Substitutions in a nanobody against a gammaproteobacterial FHA domain

The target, an FHA domain-containing protein from Gammaproteobacteria: MAEGSLCPILELRCQGKVLGRYSLEPFHSLSIGRDPGNPIVVNDPAISRHHAEIFTLSTQRRDVVIKDLGSTNGTRVRGQRIERQILEIGDVIQLGSHELVLVRS

The starting nanobody, numbered sequentially like the target rather than by an antibody scheme: EVQLVESGGGLVQPGGSLRLSCAASGSISSIILSAWYRQAPGKGRELVAGIHYDGLIAYADSVKGRFTISRDNAKNTLYLQMNSLRPEDTAVYYCAFLITYGGSLRQRKYWGQGTLVTVSS

Modelled complex:
């Protein structure tokens, strides 16, 4: 089996504690926000109800994209506020006091 | 229900060009992602090119600069212009649409039946 050939995972963390894990499927999208209708719910007053969305075209390198949905406080990757960003394994998405980290499954 | 119909495949010599089309019909709501995938004999299905609903485009490294994906939203039709074709591009090409009927939790994936592209002298 090729290393990293299965679906990568997003880990939701706050202050180093893992709060949840979310598998990425090929050809799929997952929204992120405070609204309970999001597949990835972040209970944080700094997070918009519909804050960001992750799009997965494949599980291969460079085919996972995060897009900010016009959030009030923004979405940061590698310390920079982004509108959209291609993610790589190990990237940390800053979401207020929370983080989403893209890791190998 | 949604149906996707691909067309435009065929036999072409190395260096040639083909244009694939994928027409969607049926109960089409908001298209989140649209993409072309391909599958060579004995291999897995791989992404060729994809379009996010806001216009962001991704290409497999092996096709960059040679293939162009585009979409006509009024016709719900996805295109793939394939230039400078090589024998390793030989595969069945599938179109796919990811359509939402109410946010992330109500999305459905639709696949075409595929169209064969053969690149050989």
């Amino acid at each position: 089996m090729a290393e990293g050939s299965l679906c990568p995972i997003l880990e939701l963390r706050c202050q180093g504690k893992v709060l949840g894990r979310y598998s990425l499927e090929p050809f799929h999208s997952l929204s992120i926000g405070r609204d309970p209708g999001n597949p990835i719910v972040v209970n944080d007053p700094a997070i918009s109800r519909h804050h960001a969305e992750i799009f997965t075209l494949s599980t291969q390198r460079r085919d996972v994209v995060i897009k900010d949905l016009g959030s009030t406080n923004g979405t940061r990757v590698r310390g920079q506020r982004i509108e959209r960003q291609i993610l790589e394994i190990g990237d940390v998405i800053q979401l207020g006091s929370h983080e989403l980290v893209l890791v190998r499954s | 229900e949604v149906q996707l119909v691909e067309s435009g495949g065929g036999l072409v010599q190395p260096g040639g060009s083909l244009r694939l089309s994928c027409a969607a019909s049926g109960s089409i709501s908001s298209i989140i992602l649209s993409a072309w995938y391909r599958q060579a004999p004995g291999k897995g299905r791989e992404l060729v090119a994809g379009i996010h609903y806001d216009g962001l485009i991704a290409y497999a490294d092996s096709v960059k600069g040679r293939f162009t994906i585009s979409r006509d939203n009024a016709k719900n039709t996805l295109y793939l212009q394939m230039n400078s074709l090589r024998p390793e591009d030989t595969a069945v090409y599938y179109c796919a649409f990811l359509i939402t009927y109410g946010g992330s939790l109500r999305q459905r994936k639709y696949w075409g039946q595929g169209t064969l592209v053969t690149v050989s002298s």

Every structure and outcome here is a computed prediction, and none rests on a measured affinity.

1. Let's talk about G102→R, in the binder's CDR3, where the glycine makes no steady contact with the target. It is predicted to hurt binding, so the starting design remains the incumbent. The arginine finds no partner either, while binder S104 loses a hydrogen bond to target S31, L105 leaves target P39, and Q107 stops packing against target H28. Glycine may permit a loop shape that holds these neighbours in place.

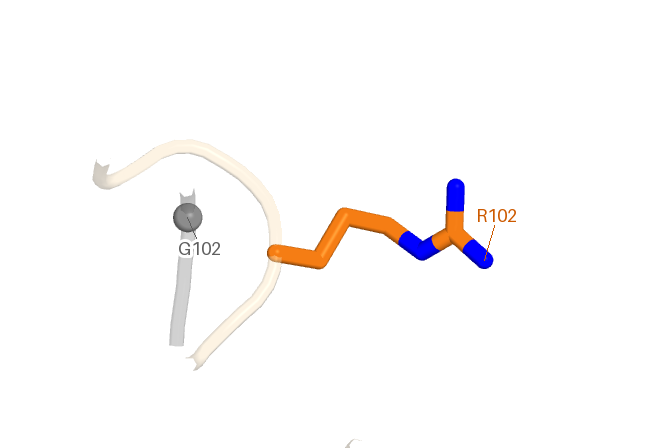
G102→R, with the old binder laid onto the new pose, the old side chain gray and the new one orange; target residues, blue in these close-ups, are too distant to appear. Throughout, dashed lines are the polar contacts of just the one model drawn; only those that persist from model to model count as bonds in the text.

2. The binder's L33, in CDR1, rests against a hydrophobic patch formed by target F27, F55 and L57. After L33→N, the binder is expected to bind much more loosely. Asparagine still reaches F27 and L57 and hydrogen-bonds to the backbone of target T56, but it loses F55. The new bond probably cannot repay the cost of putting an amide where a hydrocarbon was buried.

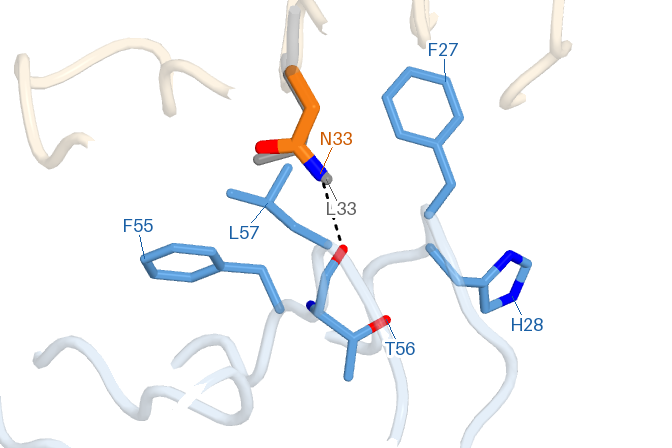
L33→N beside target F27, F55, T56 and L57.

3. S104→R replaces a CDR3 serine that hydrogen-bonds to the side chain and backbone of target S31 and lies against P39. Incorporating it should leave predicted affinity about where it is, and the incumbent stays. Arginine packs along target S31, P39 and E53, hydrogen-bonds to S29 and forms a salt bridge with E53. It gives up the serine's bonds to S31, so this looks like an even exchange of polar contacts.

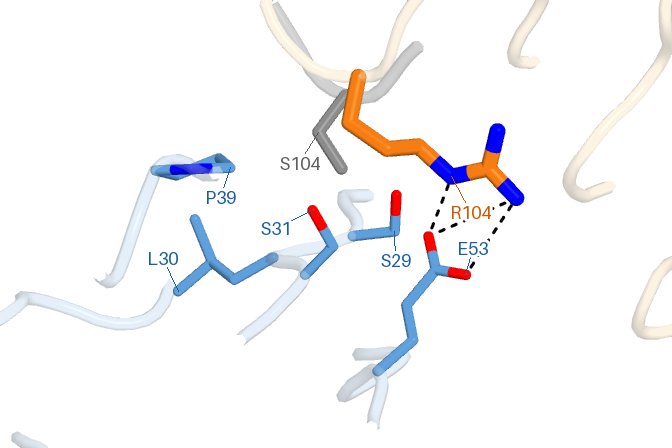
S104→R with target S29, S31, P39 and E53.

4. L33→I swaps the leucine touching target F27, F55 and L57 for its isomer. This mutant is predicted to bind the target worse. Isoleucine keeps F27 and L57 but misses F55, against which binder L56 now packs in place of Y53. In CDR3, Q107 loses a hydrogen bond to target S29 and K109 its salt bridge to target E25. Since size and hydrophobicity are nearly unchanged, the site appears to read shape as well.

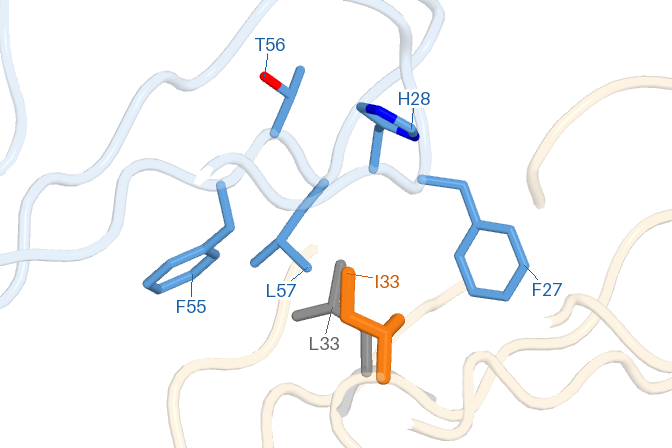
L33→I among target F27, F55 and L57.

5. L33→W puts a large indole where leucine meets the same target residues, F27, F55 and L57. In terms of predicted binding, it is a long step backward from the incumbent. The mutant has no reliable bound arrangement, so there are no new contacts to read. The simplest inference is that the ring does not fit.

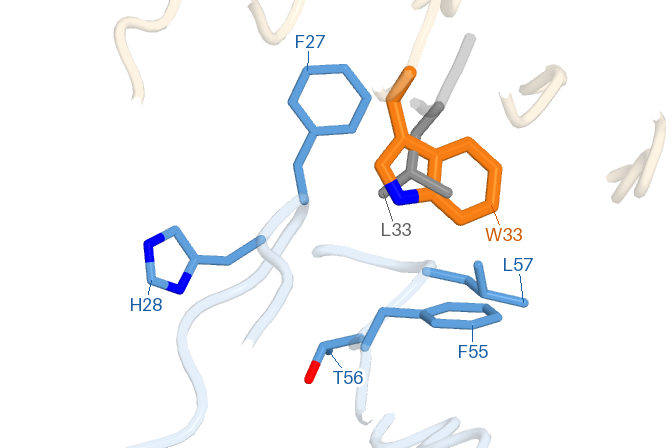
L33→W near target F27, F55 and L57.

6. Now consider L33→Q, which offers a flexible amide to the leucine's partners, target F27, F55 and L57. The prediction is that it hurts binding. Yet glutamine touches each of those residues and adds a hydrogen bond to the backbone of target T56. Reaching the patch is evidently not enough, presumably because a polar group must shed water to sit there.

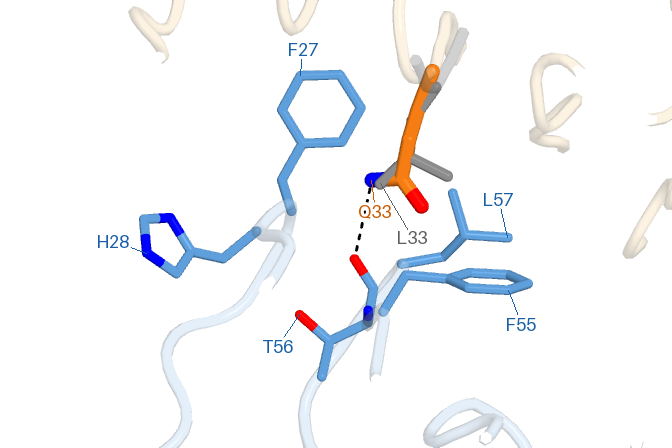
L33→Q with target F27, F55, T56 and L57.

7. L33→D brings a negative charge to the leucine's seat against target F27, F55 and L57. After this substitution, the modelled binder holds on far more loosely. Aspartate loses F55, and further away binder Q107 and K109 lose their hydrogen bonds to target H28 and the P26 backbone, respectively. A carboxylate with no countercharge is likely costly among these nonpolar side chains.

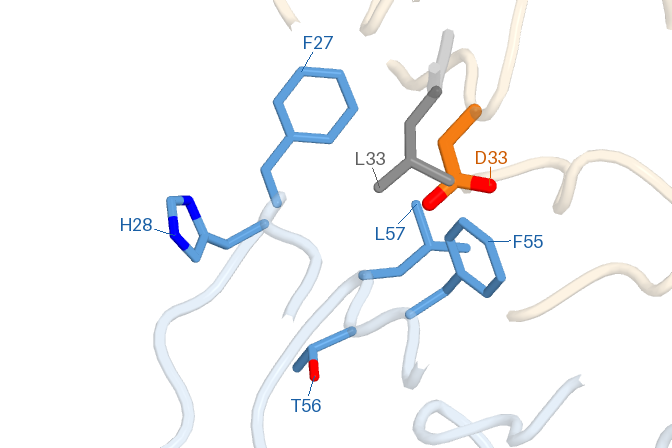
L33→D beside target F27, F55 and L57.

8. G50→A/H52→F alters CDR2, where the glycine only grazes target L57 and the histidine lies against target F55. Incorporating the pair is predicted to boost affinity, and this mutant becomes the incumbent. The new methyl meets L57, and the phenyl ring spans F55, L57 and V65. Binder K109 also gains contact with target H28, although L56 leaves target V65 and S104 loses a hydrogen bond to target S31. Fuller nonpolar coverage of the patch is the likely benefit, but we cannot divide the credit between the substitutions.

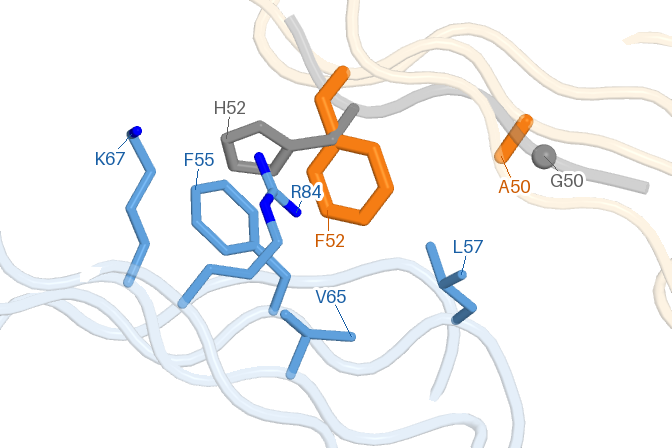
G50→A/H52→F facing target F55, L57 and V65.

9. A35→W/L105→M changes a CDR1 alanine that touches target F27 and a CDR3 leucine that lies on target G37 and P39. The mutant is computed to bind the target much worse. Tryptophan still meets F27, and methionine keeps only P39. Binder I32 and L33 come off target F55, and Y37 comes off F27. There are gains, with binder L56 on target V65, S104 bonded to target S31 and D61 salt-bridged to target R61, but they do not compensate. I suspect the indole crowds the hydrophobic centre, though the methionine may share the blame.

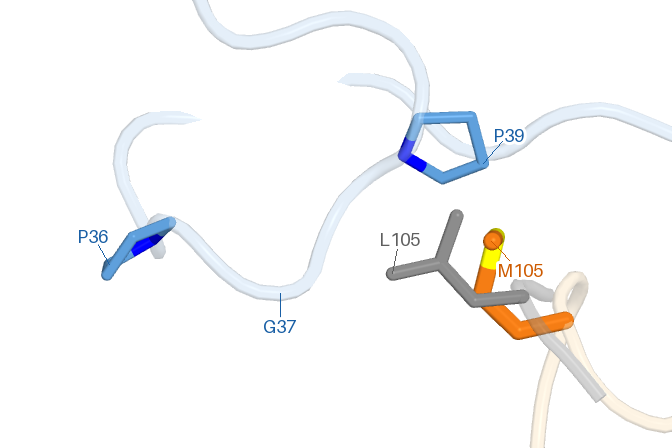
L105→M, from the A35→W/L105→M mutant, with target P36, G37 and P39.

10. K109→S shortens a CDR3 lysine that salt-bridges to target E25, hydrogen-bonds to the P26 backbone and packs against F27 and H28. For predicted binding, this is neither a gain nor a loss relative to the incumbent, which keeps its lysine. Serine retains only the F27 contact, so the contact map would suggest a larger effect. Perhaps the lysine's polar bonds are worth little more than those it would make with water.

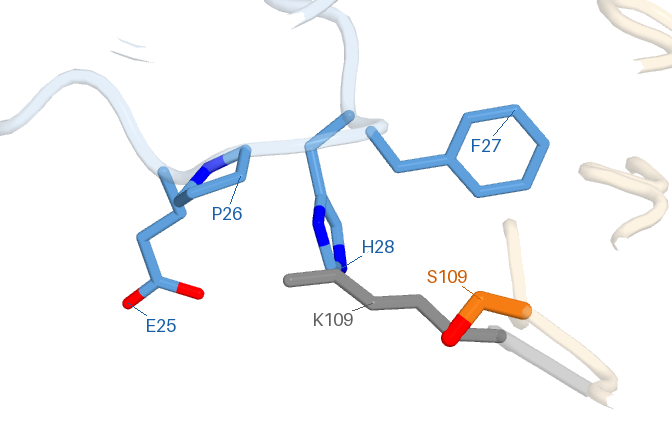
K109→S with target E25, P26, F27 and H28.

11. Let's look at Y53→V/L98→R. The CDR2 tyrosine lies against target F55 and K67, and the CDR3 leucine against target F27 and H28. The pair is predicted to hurt binding badly, and no convincing complex emerges. Valine removes an aromatic surface near F55, while arginine brings charge and length to F27. Either could be responsible.

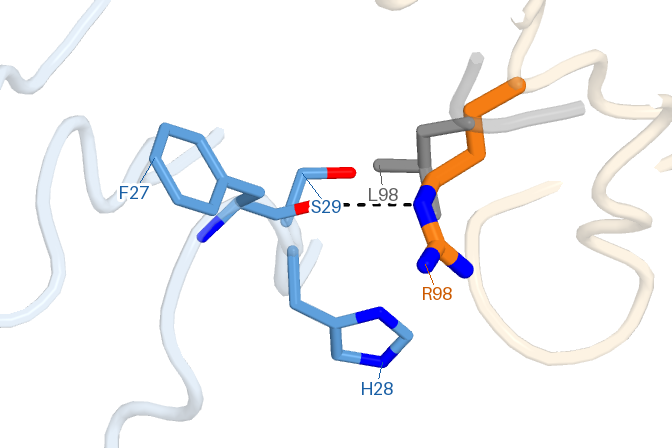
L98→R, from the Y53→V/L98→R mutant, near target F27, H28 and S29.

12. L33→A trims the leucine contacting target F27, F55 and L57 down to a methyl. Afterwards the binder is expected to bind far more loosely. Alanine reaches only F27, and binder F52 loses target V65. A nonpolar side chain this small probably leaves a gap, and may no longer support the neighbouring ring.

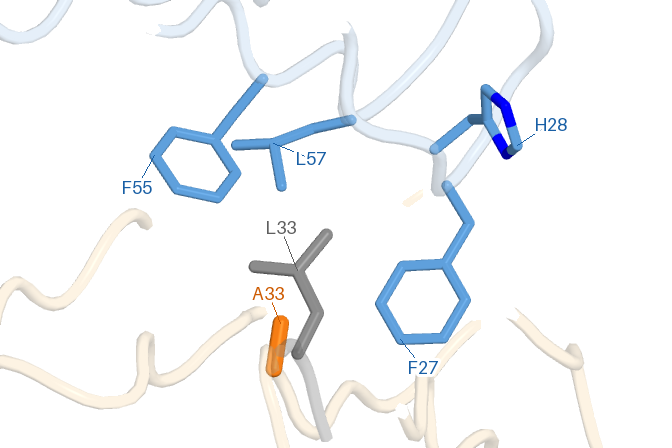
L33→A with target F27, F55 and L57.

13. D54→E lengthens the CDR2 aspartate that forms salt bridges with target K67 and R84. Incorporating it reduces predicted affinity. Glutamate keeps those bridges and even packs against their side chains, but binder Y53 loses its contact with K67. The contacts explain little here; the extra methylene may cost flexibility on binding or nudge the loop.

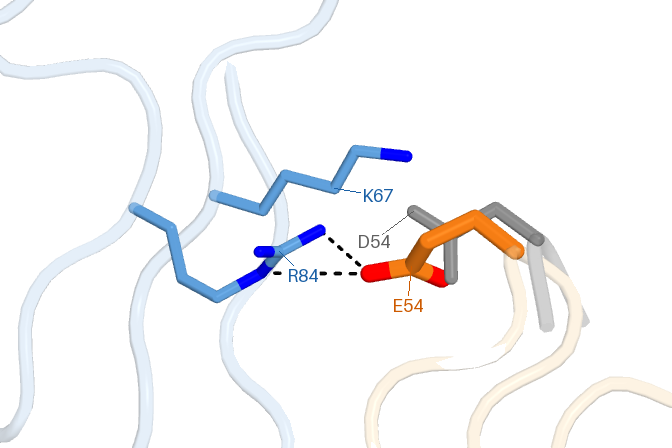
D54→E with target K67 and R84.

14. A58→K extends a CDR2 alanine that scarcely reaches target L57. The mutant is predicted to bind the target better and takes over as the incumbent. The lysine packs against target L57 and I86, hydrogen-bonds to the backbone of R62 and makes a salt bridge with D63. It seems to suit the rim of the patch, offering a hydrocarbon stem to the nonpolar residues and a charged tip to the polar ones, with almost nothing given up.

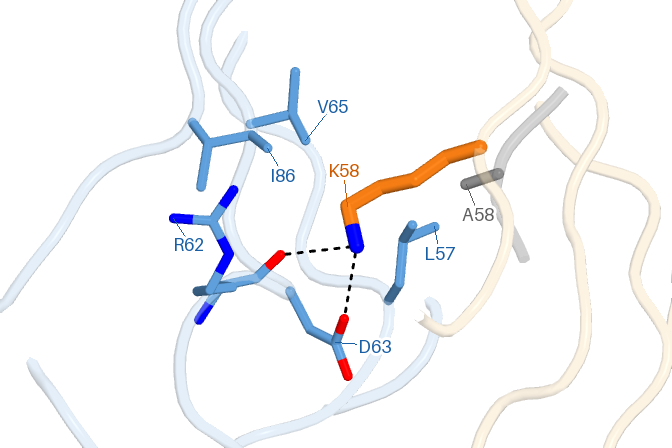
A58→K among target L57, R62, D63 and I86.

15. A35→G removes the CDR1 methyl that touches target F27. In terms of computed binding, it is about level with the incumbent, so alanine stays. Glycine makes only a glancing contact with F27. The methyl seems to contribute little, perhaps because binder L33, Y37, A96 and L98 also surround that ring.

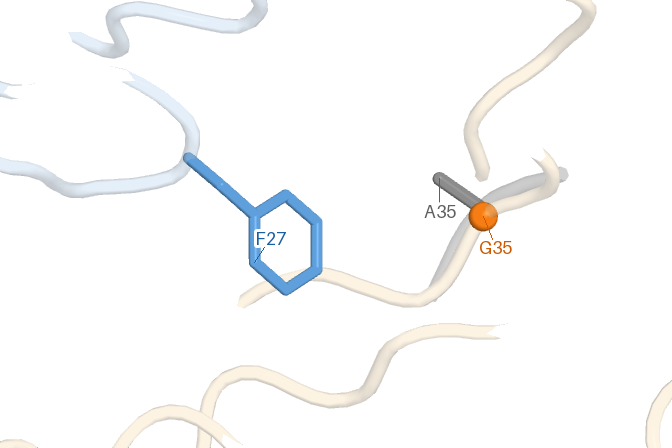
A35→G beside target F27.

16. Take F97→L/L98→G, in CDR3, where the phenylalanine just brushes target F27 and the leucine packs against F27 and H28. It is predicted to hurt binding severely, and the mutant settles into no dependable pose. Losing the leucine's packing is a plausible cause, especially as the other mutant lacking L98 also lost its pose. Neither isolates that position, however, and F97 could matter for the shape of the loop.

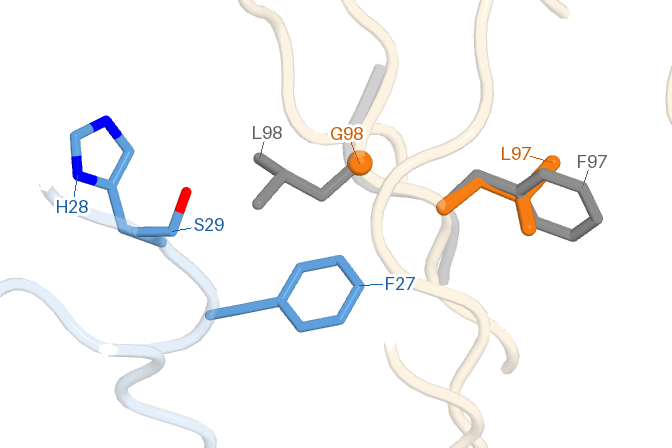
F97→L/L98→G, laid onto the earlier design's pose, near target F27, H28 and S29.

17. L56→F replaces a CDR2 leucine that lies against target R84. After the substitution, the binder is expected to bind tighter, and this mutant is the new incumbent. Phenylalanine has the same partner, while nearby binder D54 packs against target K67 and regains a salt bridge to R84. An aromatic face is a good match for arginine's flat, charged guanidinium, and may hold it where the aspartate can reach it.

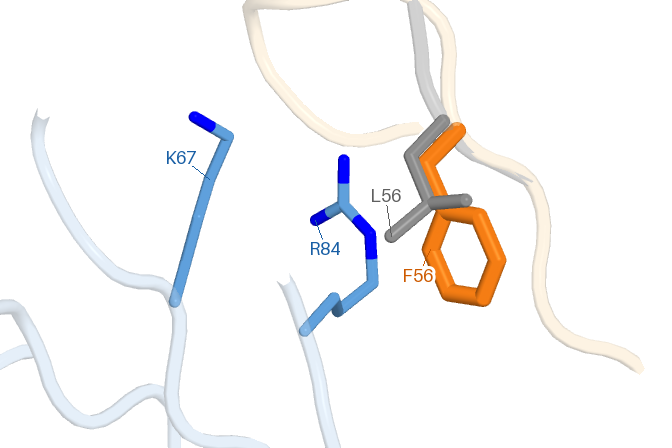
L56→F with target K67 and R84.

18. L33→W/F52→Y enlarges both the leucine on target F27, F55 and L57 and the phenylalanine on target F55, L57 and V65. Incorporating the pair sharply reduces predicted affinity, and the complex can no longer be placed with confidence. Tryptophan at 33 did the same alone on the starting design, so it probably suffices here. We learn little about tyrosine at 52, except that it provides no rescue.

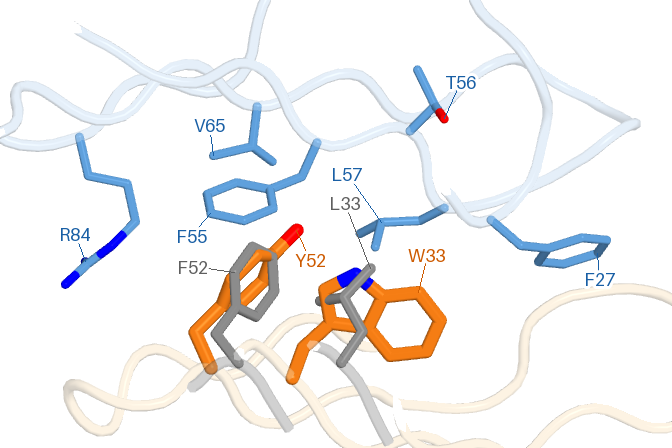
L33→W/F52→Y near target F27, F55, L57 and V65.

19. L33→T puts a short, branched, hydroxyl-bearing side chain in place of the leucine against target F27, F55 and L57. The mutant is predicted to bind the target worse, and the incumbent stands. Threonine touches only F27, while binder F52 loses target V65 and D54 stops packing against target K67. It is probably too short and polar for the site, though the contacts do not explain why it costs less than alanine or asparagine did.

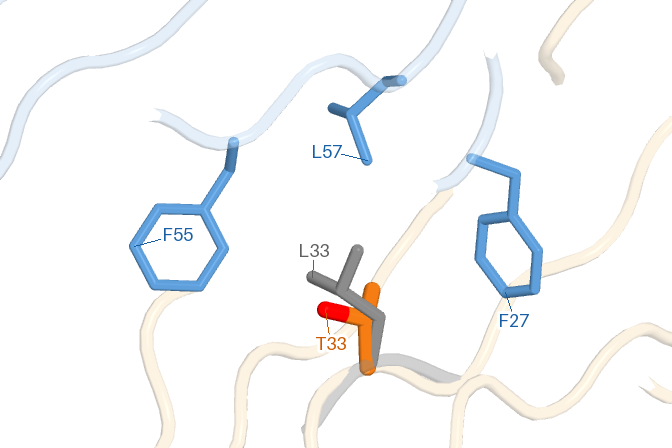
L33→T with target F27, F55 and L57.

The best design carries G50→A/H52→F/L56→F/A58→K, all in CDR2. It has a confidently modelled interface and is predicted to bind far better than the starting nanobody.

Its sequence: EVQLVESGGGLVQPGGSLRLSCAASGSISSIILSAWYRQAPGKGRELVAAIFYDGFIKYADSVKGRFTISRDNAKNTLYLQMNSLRPEDTAVYYCAFLITYGGSLRQRKYWGQGTLVTVSS

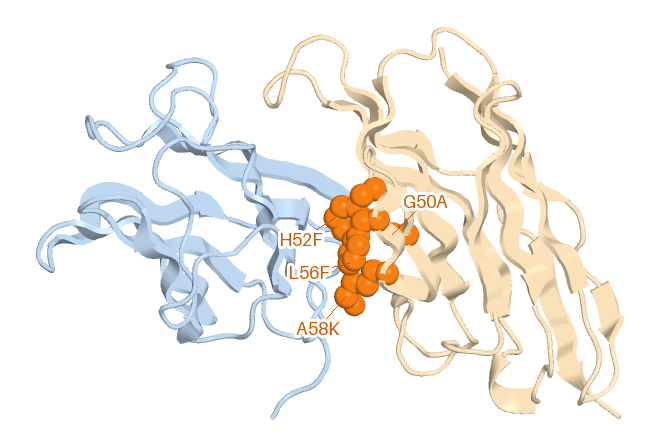
The final complex, with the target pale blue, the binder pale orange and the side chains that differ from the start as orange spheres.

What the predictions favor against this target is close nonpolar packing on its F27, F55, L57 and V65. Binder position 33 wants leucine, since every smaller, larger, polar, charged or differently branched replacement tried fares worse. Alanine at 50 and phenylalanine at 52, as a pair, extend the coverage. Around target F27, binder position 35 is content with alanine or glycine, and L98 is best kept, although the evidence against bulk at 35 and against changing 98 comes only from double mutants.

At the edge of the patch, the predictions favor side chains matched to the target's charges: aspartate rather than glutamate at binder 54 for target K67 and R84, phenylalanine at 56 against R84, and lysine at 58 running past target L57 and I86 to D63. In CDR3, glycine is preferable to arginine at 102, while 104 and 109 tolerate the changes tried, gaining or losing a salt bridge with little predicted effect. Above all, avoid crowding the hydrophobic centre, hollowing it out, or trading its packing for a hydrogen bond.